Mutations in a nanobody directed at a DUF86 domain-containing protein

The target was a DUF86 domain-containing protein from Bacteroidales.

Target sequence: MKDDRPYIDHILQAITKIRKYTENLTREEFENDELIQDAVIRNIEIIGEATKNLSKEFRKIHSNVPWRAMSGMRDKLIHDYVGIDFDVVWETIKEDMPILEDALKDL

Starting nanobody, numbered sequentially along the chain: QVQLVESGGGLVQAGGSLTLSCVASGRNFRLYNMGWFRQAPGKEREFVAAIRGGSGRTNYADSVKGRFTISRDDAKNTVYLQMNSLKPEETAVYYCAATLILSHRFTPDTVDYWGQGTQVTVSS

Co-folded model of the target and the binder:
């Protein structure tokens, strides 16, 4: 139980950073700012890795959280050969992450 | 585990209106994108409408745009489909569907939970 808390904190910190980095950008500005893109990608990776470290018991108890999608987020959203799927990444940042953050704070 | 229970189906004359409701069990209804599919006899299940958790942004099949309105009430864990100007070809079983956020497609393959369906019959 207590061992899962640091990973939840890391996920929350990563979401907070992503939201802060993008809060004053338009989608077009995000698409043209490779430095912000790299910072967002790094934090998406942190979310994925921290999620993988959560115990199976903790994830089972909180099964309404999309743990599997969180752990696979980087691979789904960013492709080494194709690049960033900006429609999906922007949608994730602006629509999904605020809800995810709120849900994780209640854990 | 989320259970979805549809209601509001029935028989209506062409040009008429119906409101479908779908109540979801479970916590954090906001974590789910909600929507409706329909299946006419002998046909594949087809997308009708979806509404995202959080933003409430909506998407509609071209065939229903301007006539159907999807909405959600997160306090009641309920999604609604207002169907106006109904046509006989819209006779089908209507299924409530839910997918967790971070899923960016609302297709039969990506749906996490299905309701049992409610029959809508539009008579000529």
């Amino acid at each position: 139980m207590k061992d899962d808390r640091p990973y939840i904190d890391h996920i929350l910190q990563a979401i907070t950073k992503i939201r802060k980095y993008t809060e004053n950008l338009t989608r077009e500005e995000f698409e043209n700012d490779e430095l912000i893109q790299d910072a967002v990608i790094r934090n998406i990776e942190i979310i994925g890795e921290a999620t993988k470290n959560l115990s199976k018991e903790f994830r089972k108890i909180h099964s309404n959280v999309p743990w599997r999608a969180m752990s696979g987020m980087r691979d789904k959203l960013i492709h080494d050969y194709v690049g960033i799927d900006f429609d999906v990444v922007w949608e994730t940042i602006k629509e999904d992450m605020p809800i995810l953050e709120d849900a994780l704070k209640d854990l | 585990q989320v259970q979805l229970v549809e209601s509001g189906g029935g028989l209506v004359q062409a040009g008429g209106s119906l409101t479908l409701s779908c109540v979801a069990s479970g916590r954090n209804f906001r974590l789910y994108n909600m929507g409706w599919f329909r299946q006419a006899p002998g046909k594949e299940r087809e997308f009708v409408a979806a509404i995202r958790g959080g933003s409430g942004r909506t998407n509609y099949a071209d065939s229903v745009k301007g006539r159907f309105t999807i909405s959600r009430d997160d306090a009641k864990n309920t999604v609604y489909l207002q169907m106006n100007s109904l046509k006989p070809e819209e006779t089908a079983v209507y299924y409530c569907a839910a997918t967790l956020i971070l899923s960016h497609r609302f297709t039969p393959d990506t749906v996490d939970y299905w309701g049992q369906g409610t029959q809508v019959t539009v008579s000529s």

All structures and binding effects were predicted by computer rather than measured.

R27E+R30W was expected to bind far more weakly than the template (the best design so far, here the starting nanobody). In CDR1, Arg27 had hydrogen-bonded to the backbone of target Ile61, and Arg30 had formed a salt bridge with target Asp102. The candidate could not be docked reliably, so its contacts were unknown. Losing positive charge may have hurt against this acidic surface, but neither mutation could be blamed individually.

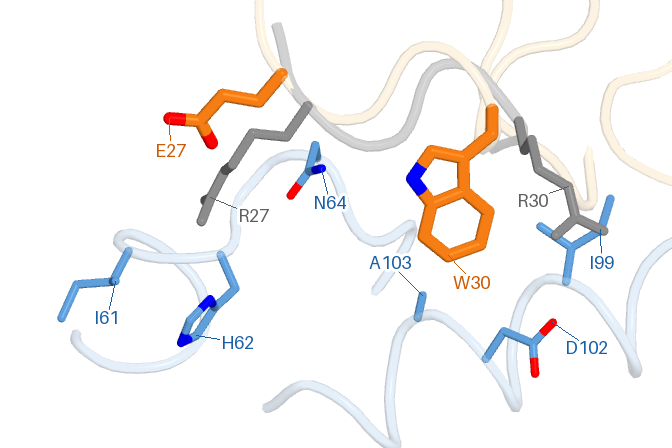
R27E+R30W near target Ile61 and Asp102, with old side chains in gray, new ones in orange and target residues in blue. Each close-up shows one of several predicted models, with close polar atoms joined by dashes; the text goes by what most predictions agree on, which may be fewer bonds.

R52H+L100P appeared to favor binding in the model and became the template. In CDR2, Arg52 had formed salt bridges with target Glu91, Glu95 and Asp96, whereas the shorter His52 lay against Glu95 and hydrogen-bonded to Asp96. In CDR3, Pro100 kept leucine's contact with target Pro66 and added Ala69. Nanobody Leu31 shifted from target Asn64 toward Pro66 and Leu100, although Ile101 and Leu102 gave up some packing. Better nonpolar fit may have outweighed the lost salt bridges, but the mutations' contributions were not separated.

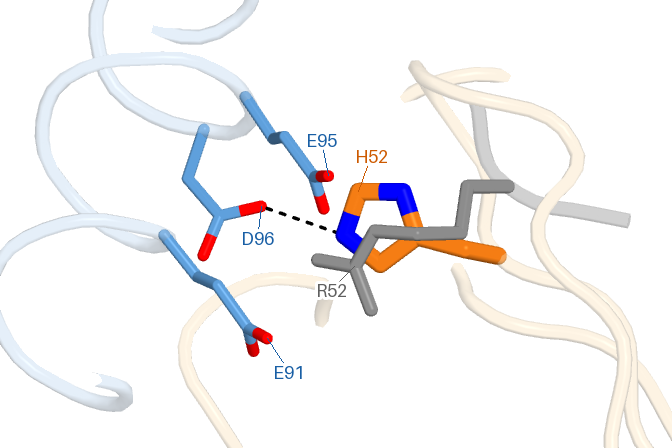
R52H beside target Glu91, Glu95 and Asp96.

Relative to the new template, L31G greatly weakened the predicted association. Leu31 of CDR1 had nestled among target Val65, Pro66, Ile99, Leu100 and Ala103, while glycine only grazed Ile99. Hydrogen bonds from nanobody Arg27 and Tyr32 to target Asn64 also disappeared. This suggested that leucine both filled a hydrophobic patch and steadied its loop.

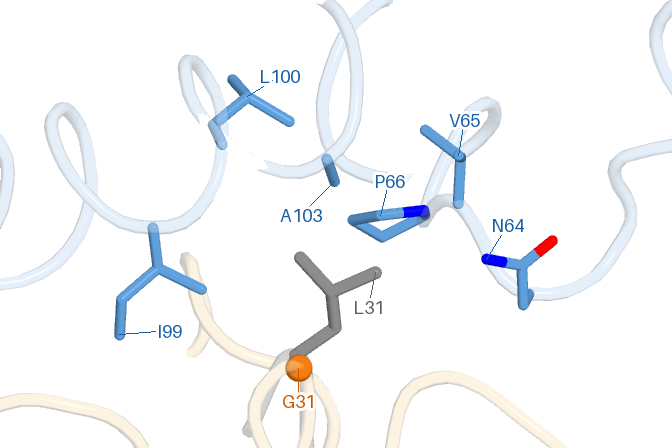
L31G among target Val65, Pro66, Ile99, Leu100 and Ala103.

The N28W+L102W candidate was predicted to associate less readily than the template. Asn28 of CDR1 had only brushed the target, whereas Trp28 rested against its Asn64, Val65, Ala103 and Leu107. In CDR3, Trp102 retained leucine's contacts with target Ala69, Met70 and Met73, exchanged Asp96 for Pro66 and Leu100, and hydrogen-bonded to the Ala69 backbone. Nanobody Arg27 lost its bond to target Asn64, and His104 its packing against Thr92. The broader contacts did not explain the decline, though either bulky ring might have strained the fit.

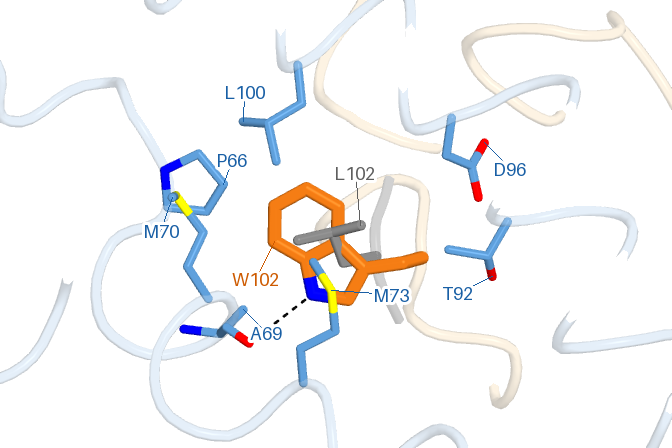
L102W near target Pro66, Ala69, Met70 and Met73.

L31F was expected to give much weaker binding than the template. Phenylalanine still reached target Pro66, Ile99 and Ala103 and added Asn64, but it lost Val65 and Leu100. Nanobody Gln1, Arg27 and Tyr32 also lost their hydrogen bonds to the target loop at Ser63 and Asn64. Since both glycine and a flat aromatic ring fared badly, the site seemed to require leucine's shape as well as its hydrophobicity.

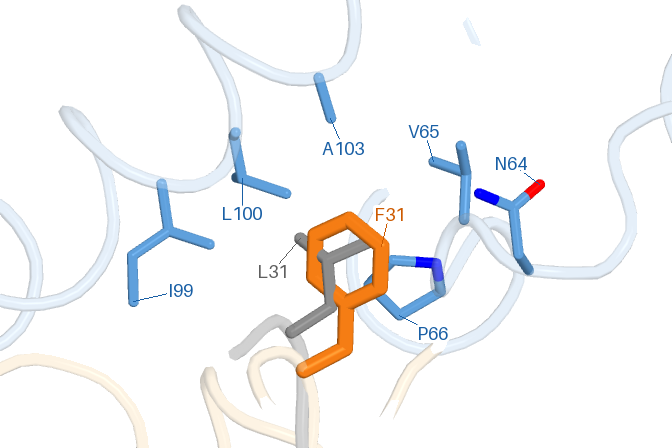
L31F near target Asn64, Val65, Pro66, Ile99 and Leu100.

Taken on its own, I101M appeared to disfavor modelled binding. Methionine touched target Asp96 and Ile99, just as isoleucine had from this CDR3 position, while nanobody His104 lost its packing against target Thr92. The contacts offered little explanation, although the stiffer, β-branched isoleucine may have held the loop better.

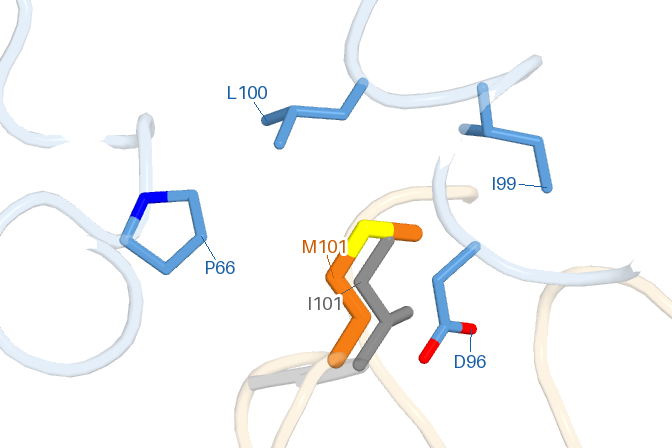
I101M beside target Asp96 and Ile99.

H104K left the predicted association essentially unaltered, and the template was retained. Like His104 of CDR3, lysine lay against target Val88 and hydrogen-bonded to Thr92. It gave up close packing with Thr92 but formed a salt bridge with Asp96, and these changes may have offset each other.

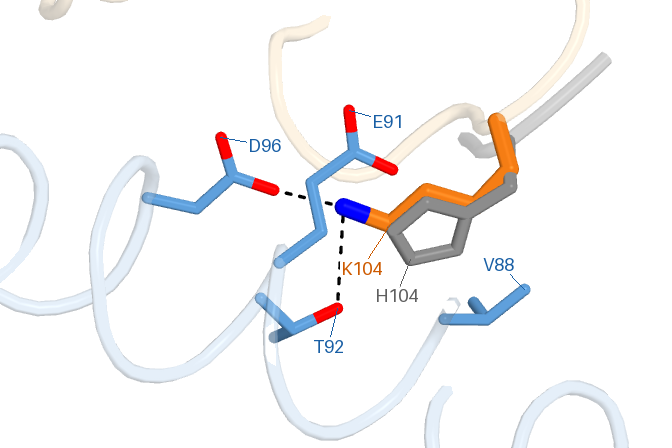
H104K near target Val88, Thr92 and Asp96.

The D112Q candidate associated about as readily as the template in the model and was not adopted. Asp112 of CDR3 had formed a salt bridge with target Arg68, whereas neutral glutamine made no lasting contact. That charge pair therefore seemed to contribute little, as is common where water competes for charged groups.

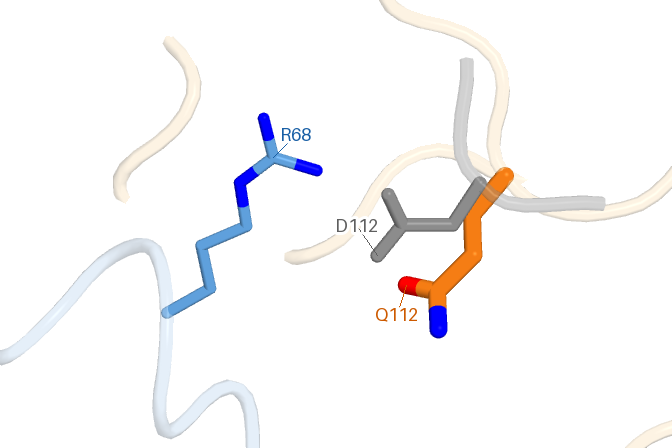
D112Q near target Arg68.

H52R+S55D was expected to bind on par with the template, which stayed in place. The restored Arg52 formed salt bridges with target Glu91 and Asp96. Nearby in CDR2, however, Asp55 replaced serine's hydrogen bond to target Glu95 with a negative charge close to Glu91 and Glu95, and nanobody Arg57 lost its salt bridge with Glu95. Attraction and repulsion may have cancelled, or both effects may have been small.

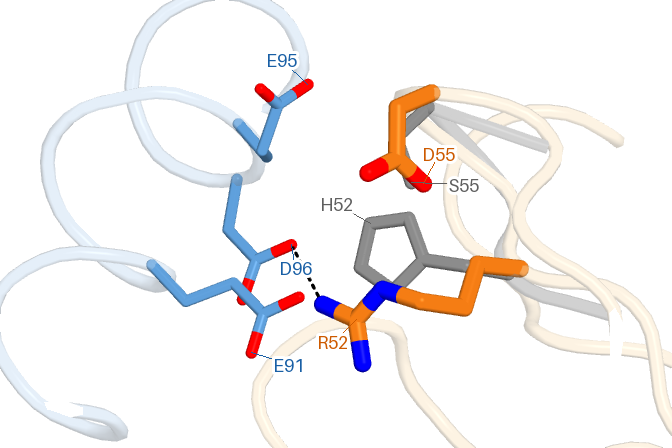
H52R+S55D facing target Glu91, Glu95 and Asp96.

P100T alone appeared to be binding-neutral in the prediction, and proline was kept. Threonine preserved the contact with target Pro66 but not with Ala69. Nanobody Leu31 slid from target Pro66 toward Asn64, and Gln1 and Arg27 lost backbone hydrogen bonds to Ser63 and Asn64. Neither those bonds nor the proline ring therefore seemed essential.

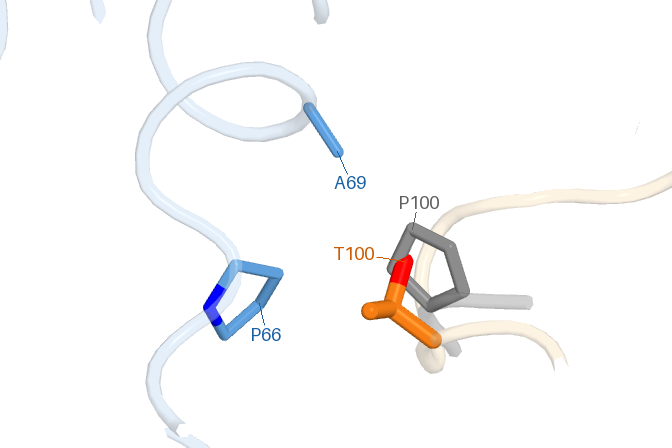
P100T beside target Pro66 and Ala69.

Relative to the template, Y32G+S55R sharply weakened the computed association. Tyr32 of CDR1 had leaned against target Asn64 and hydrogen-bonded to its backbone, and glycine kept no stable contact. Arg55 gained a salt bridge with target Glu95, while nanobody Gln1, Arg27 and Leu31 lost the same contacts as with P100T. Removing tyrosine plausibly loosened CDR1, but a penalty from the larger residue at 55 could not be excluded.

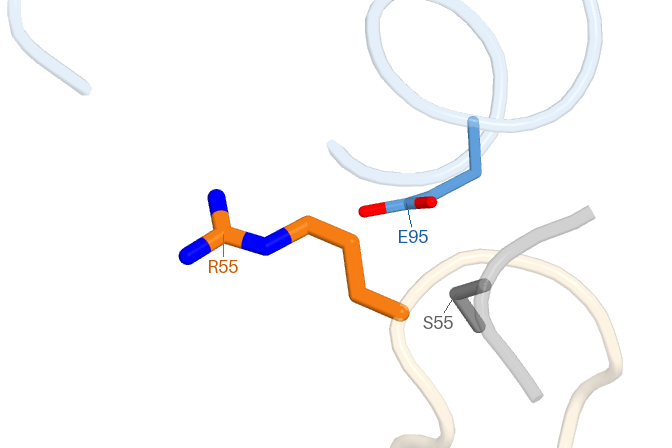
S55R beside target Glu95.

The G54L candidate was predicted to associate less readily than the template. Gly54 of CDR2 had scarcely reached target Ile99, whereas leucine pressed against Glu95, Pro98 and Ile99. These added contacts did not account for the result. The loop may have needed a backbone conformation that glycine adopts more easily.

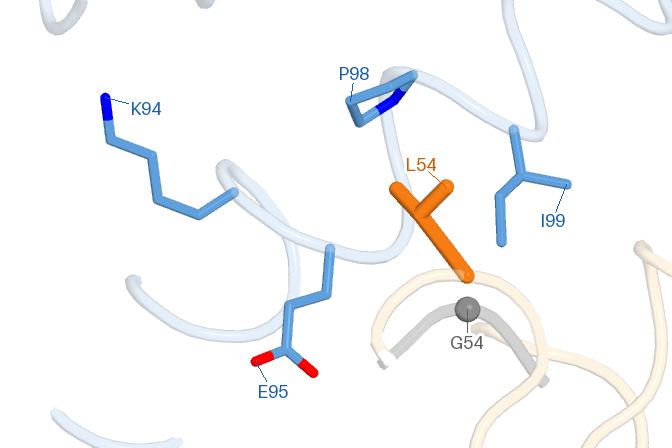
G54L near target Glu95, Pro98 and Ile99.

L31I+S55K was expected to show weaker binding than the template. Of the target patch that leucine had covered, Ile31 reached only Ile99. Lys55 lost serine's contacts with target Glu95 and instead skimmed the like-charged Lys94. Either mutation could have contributed, although isoleucine's poor coverage agreed with the shape preference inferred at position 31.

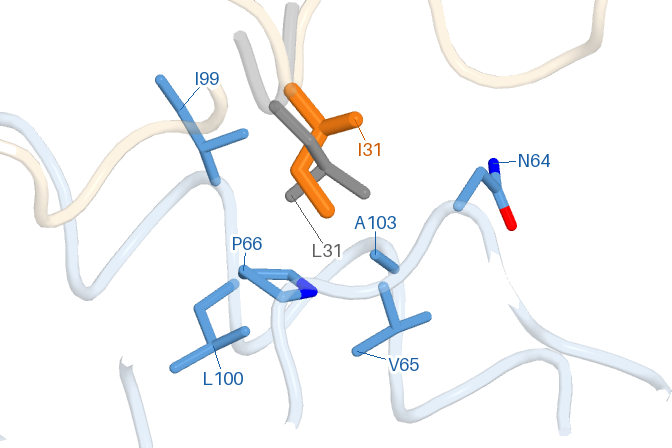
L31I near target Val65, Pro66, Ile99, Leu100 and Ala103.

By itself, R57H appeared neutral for modelled binding and was not carried forward. Arg57 of CDR2 had formed salt bridges with target Glu91 and Glu95, while histidine made only glancing contact with Glu95. Like the charge pair at position 112, these bridges seemed dispensable.

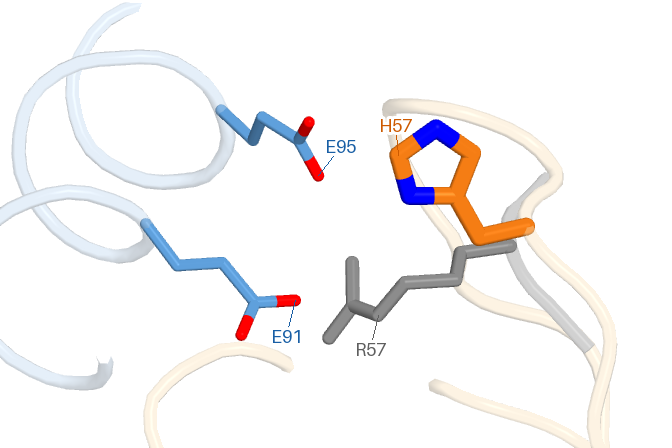
R57H near target Glu91 and Glu95.

L102M strengthened the predicted association and was taken into the template. Leucine had contacted target Ala69, Met70, Met73 and Asp96, whereas methionine settled against Pro66 and Ala69. Nanobody His104 lost its packing against target Thr92, but framework residues Gln1, Val2 and Ser25 gained contacts with target Asn64. The flexible side chain may have let the nanobody seat more comfortably. However, similar Gln1 and Val2 contacts had accompanied N28W+L102W, so they did not explain the gain by themselves.

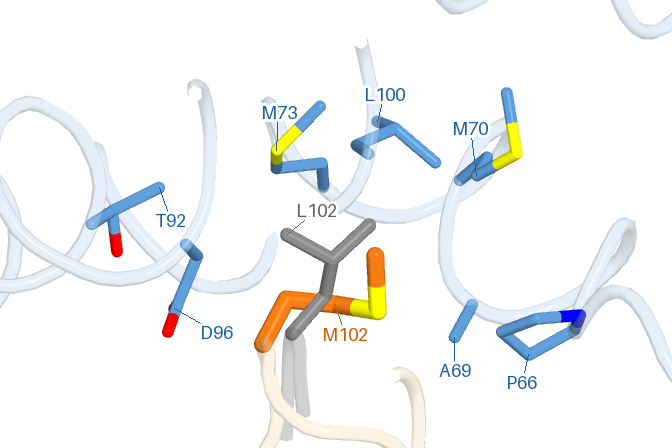
L102M near target Pro66, Ala69, Met70 and Met73.

The N28H candidate was predicted to associate more readily than the updated template and replaced it. Asn28 had sat at the limit of contact with target Asn64, Val65 and Ala103, and histidine fitted closely against them. Its compact, polar ring probably suited this partly polar edge of the hydrophobic patch. Tryptophan had reached the same residues, but only alongside L102W, so its own effect remained unknown.

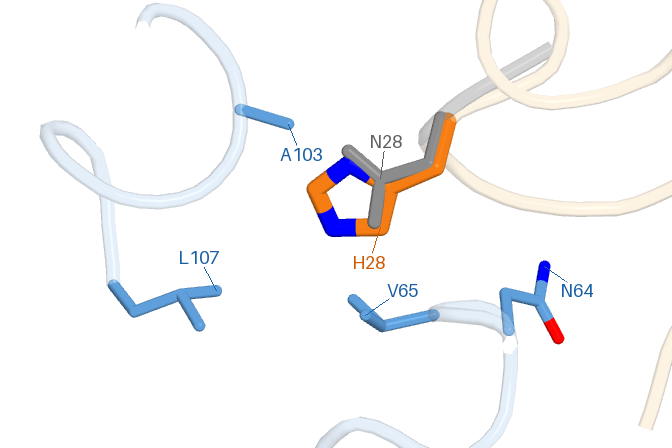
N28H beside target Asn64, Val65 and Ala103.

The best design overall carried N28H+R52H+L100P+L102M. It was predicted to bind far better than the starting nanobody, through a confidently modelled interface.

Final sequence: QVQLVESGGGLVQAGGSLTLSCVASGRHFRLYNMGWFRQAPGKEREFVAAIHGGSGRTNYADSVKGRFTISRDDAKNTVYLQMNSLKPEETAVYYCAATPIMSHRFTPDTVDYWGQGTQVTVSS

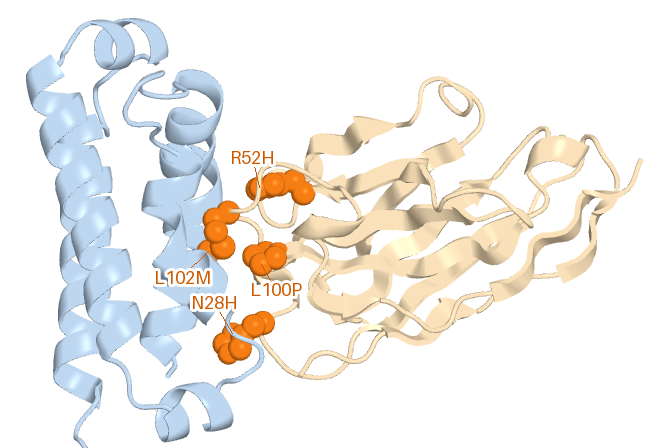
The final complex, with the target in pale blue, the nanobody in pale orange and side chains differing from the start as orange spheres.

Overall, the predictions favored a close fit to the hydrophobic patch formed by target Val65, Pro66, Ile99, Leu100 and Ala103. Nanobody Leu31 was its central partner, with His28 at the edge and Tyr32, apparently in support, against target Asn64. In CDR3, they favored β-branched isoleucine at 101 against target Asp96 and Ile99, and flexible methionine at 102 against Pro66 and Ala69, with proline or threonine acceptable at 100. Near the target's acidic Glu91, Glu95 and Asp96, histidine served at nanobody position 52, arginine or histidine at 57, and histidine or lysine at 104, and individual salt bridges seemed to matter little.

The predictions argued against shrinking or enlarging Leu31, replacing Ile101 with methionine, or putting leucine in place of Gly54. Paired mutations also cautioned, less specifically, against removing both Arg27 and Arg30, placing tryptophan at both 28 and 102, or combining a long basic residue at 55 with the loss of Leu31 or Tyr32.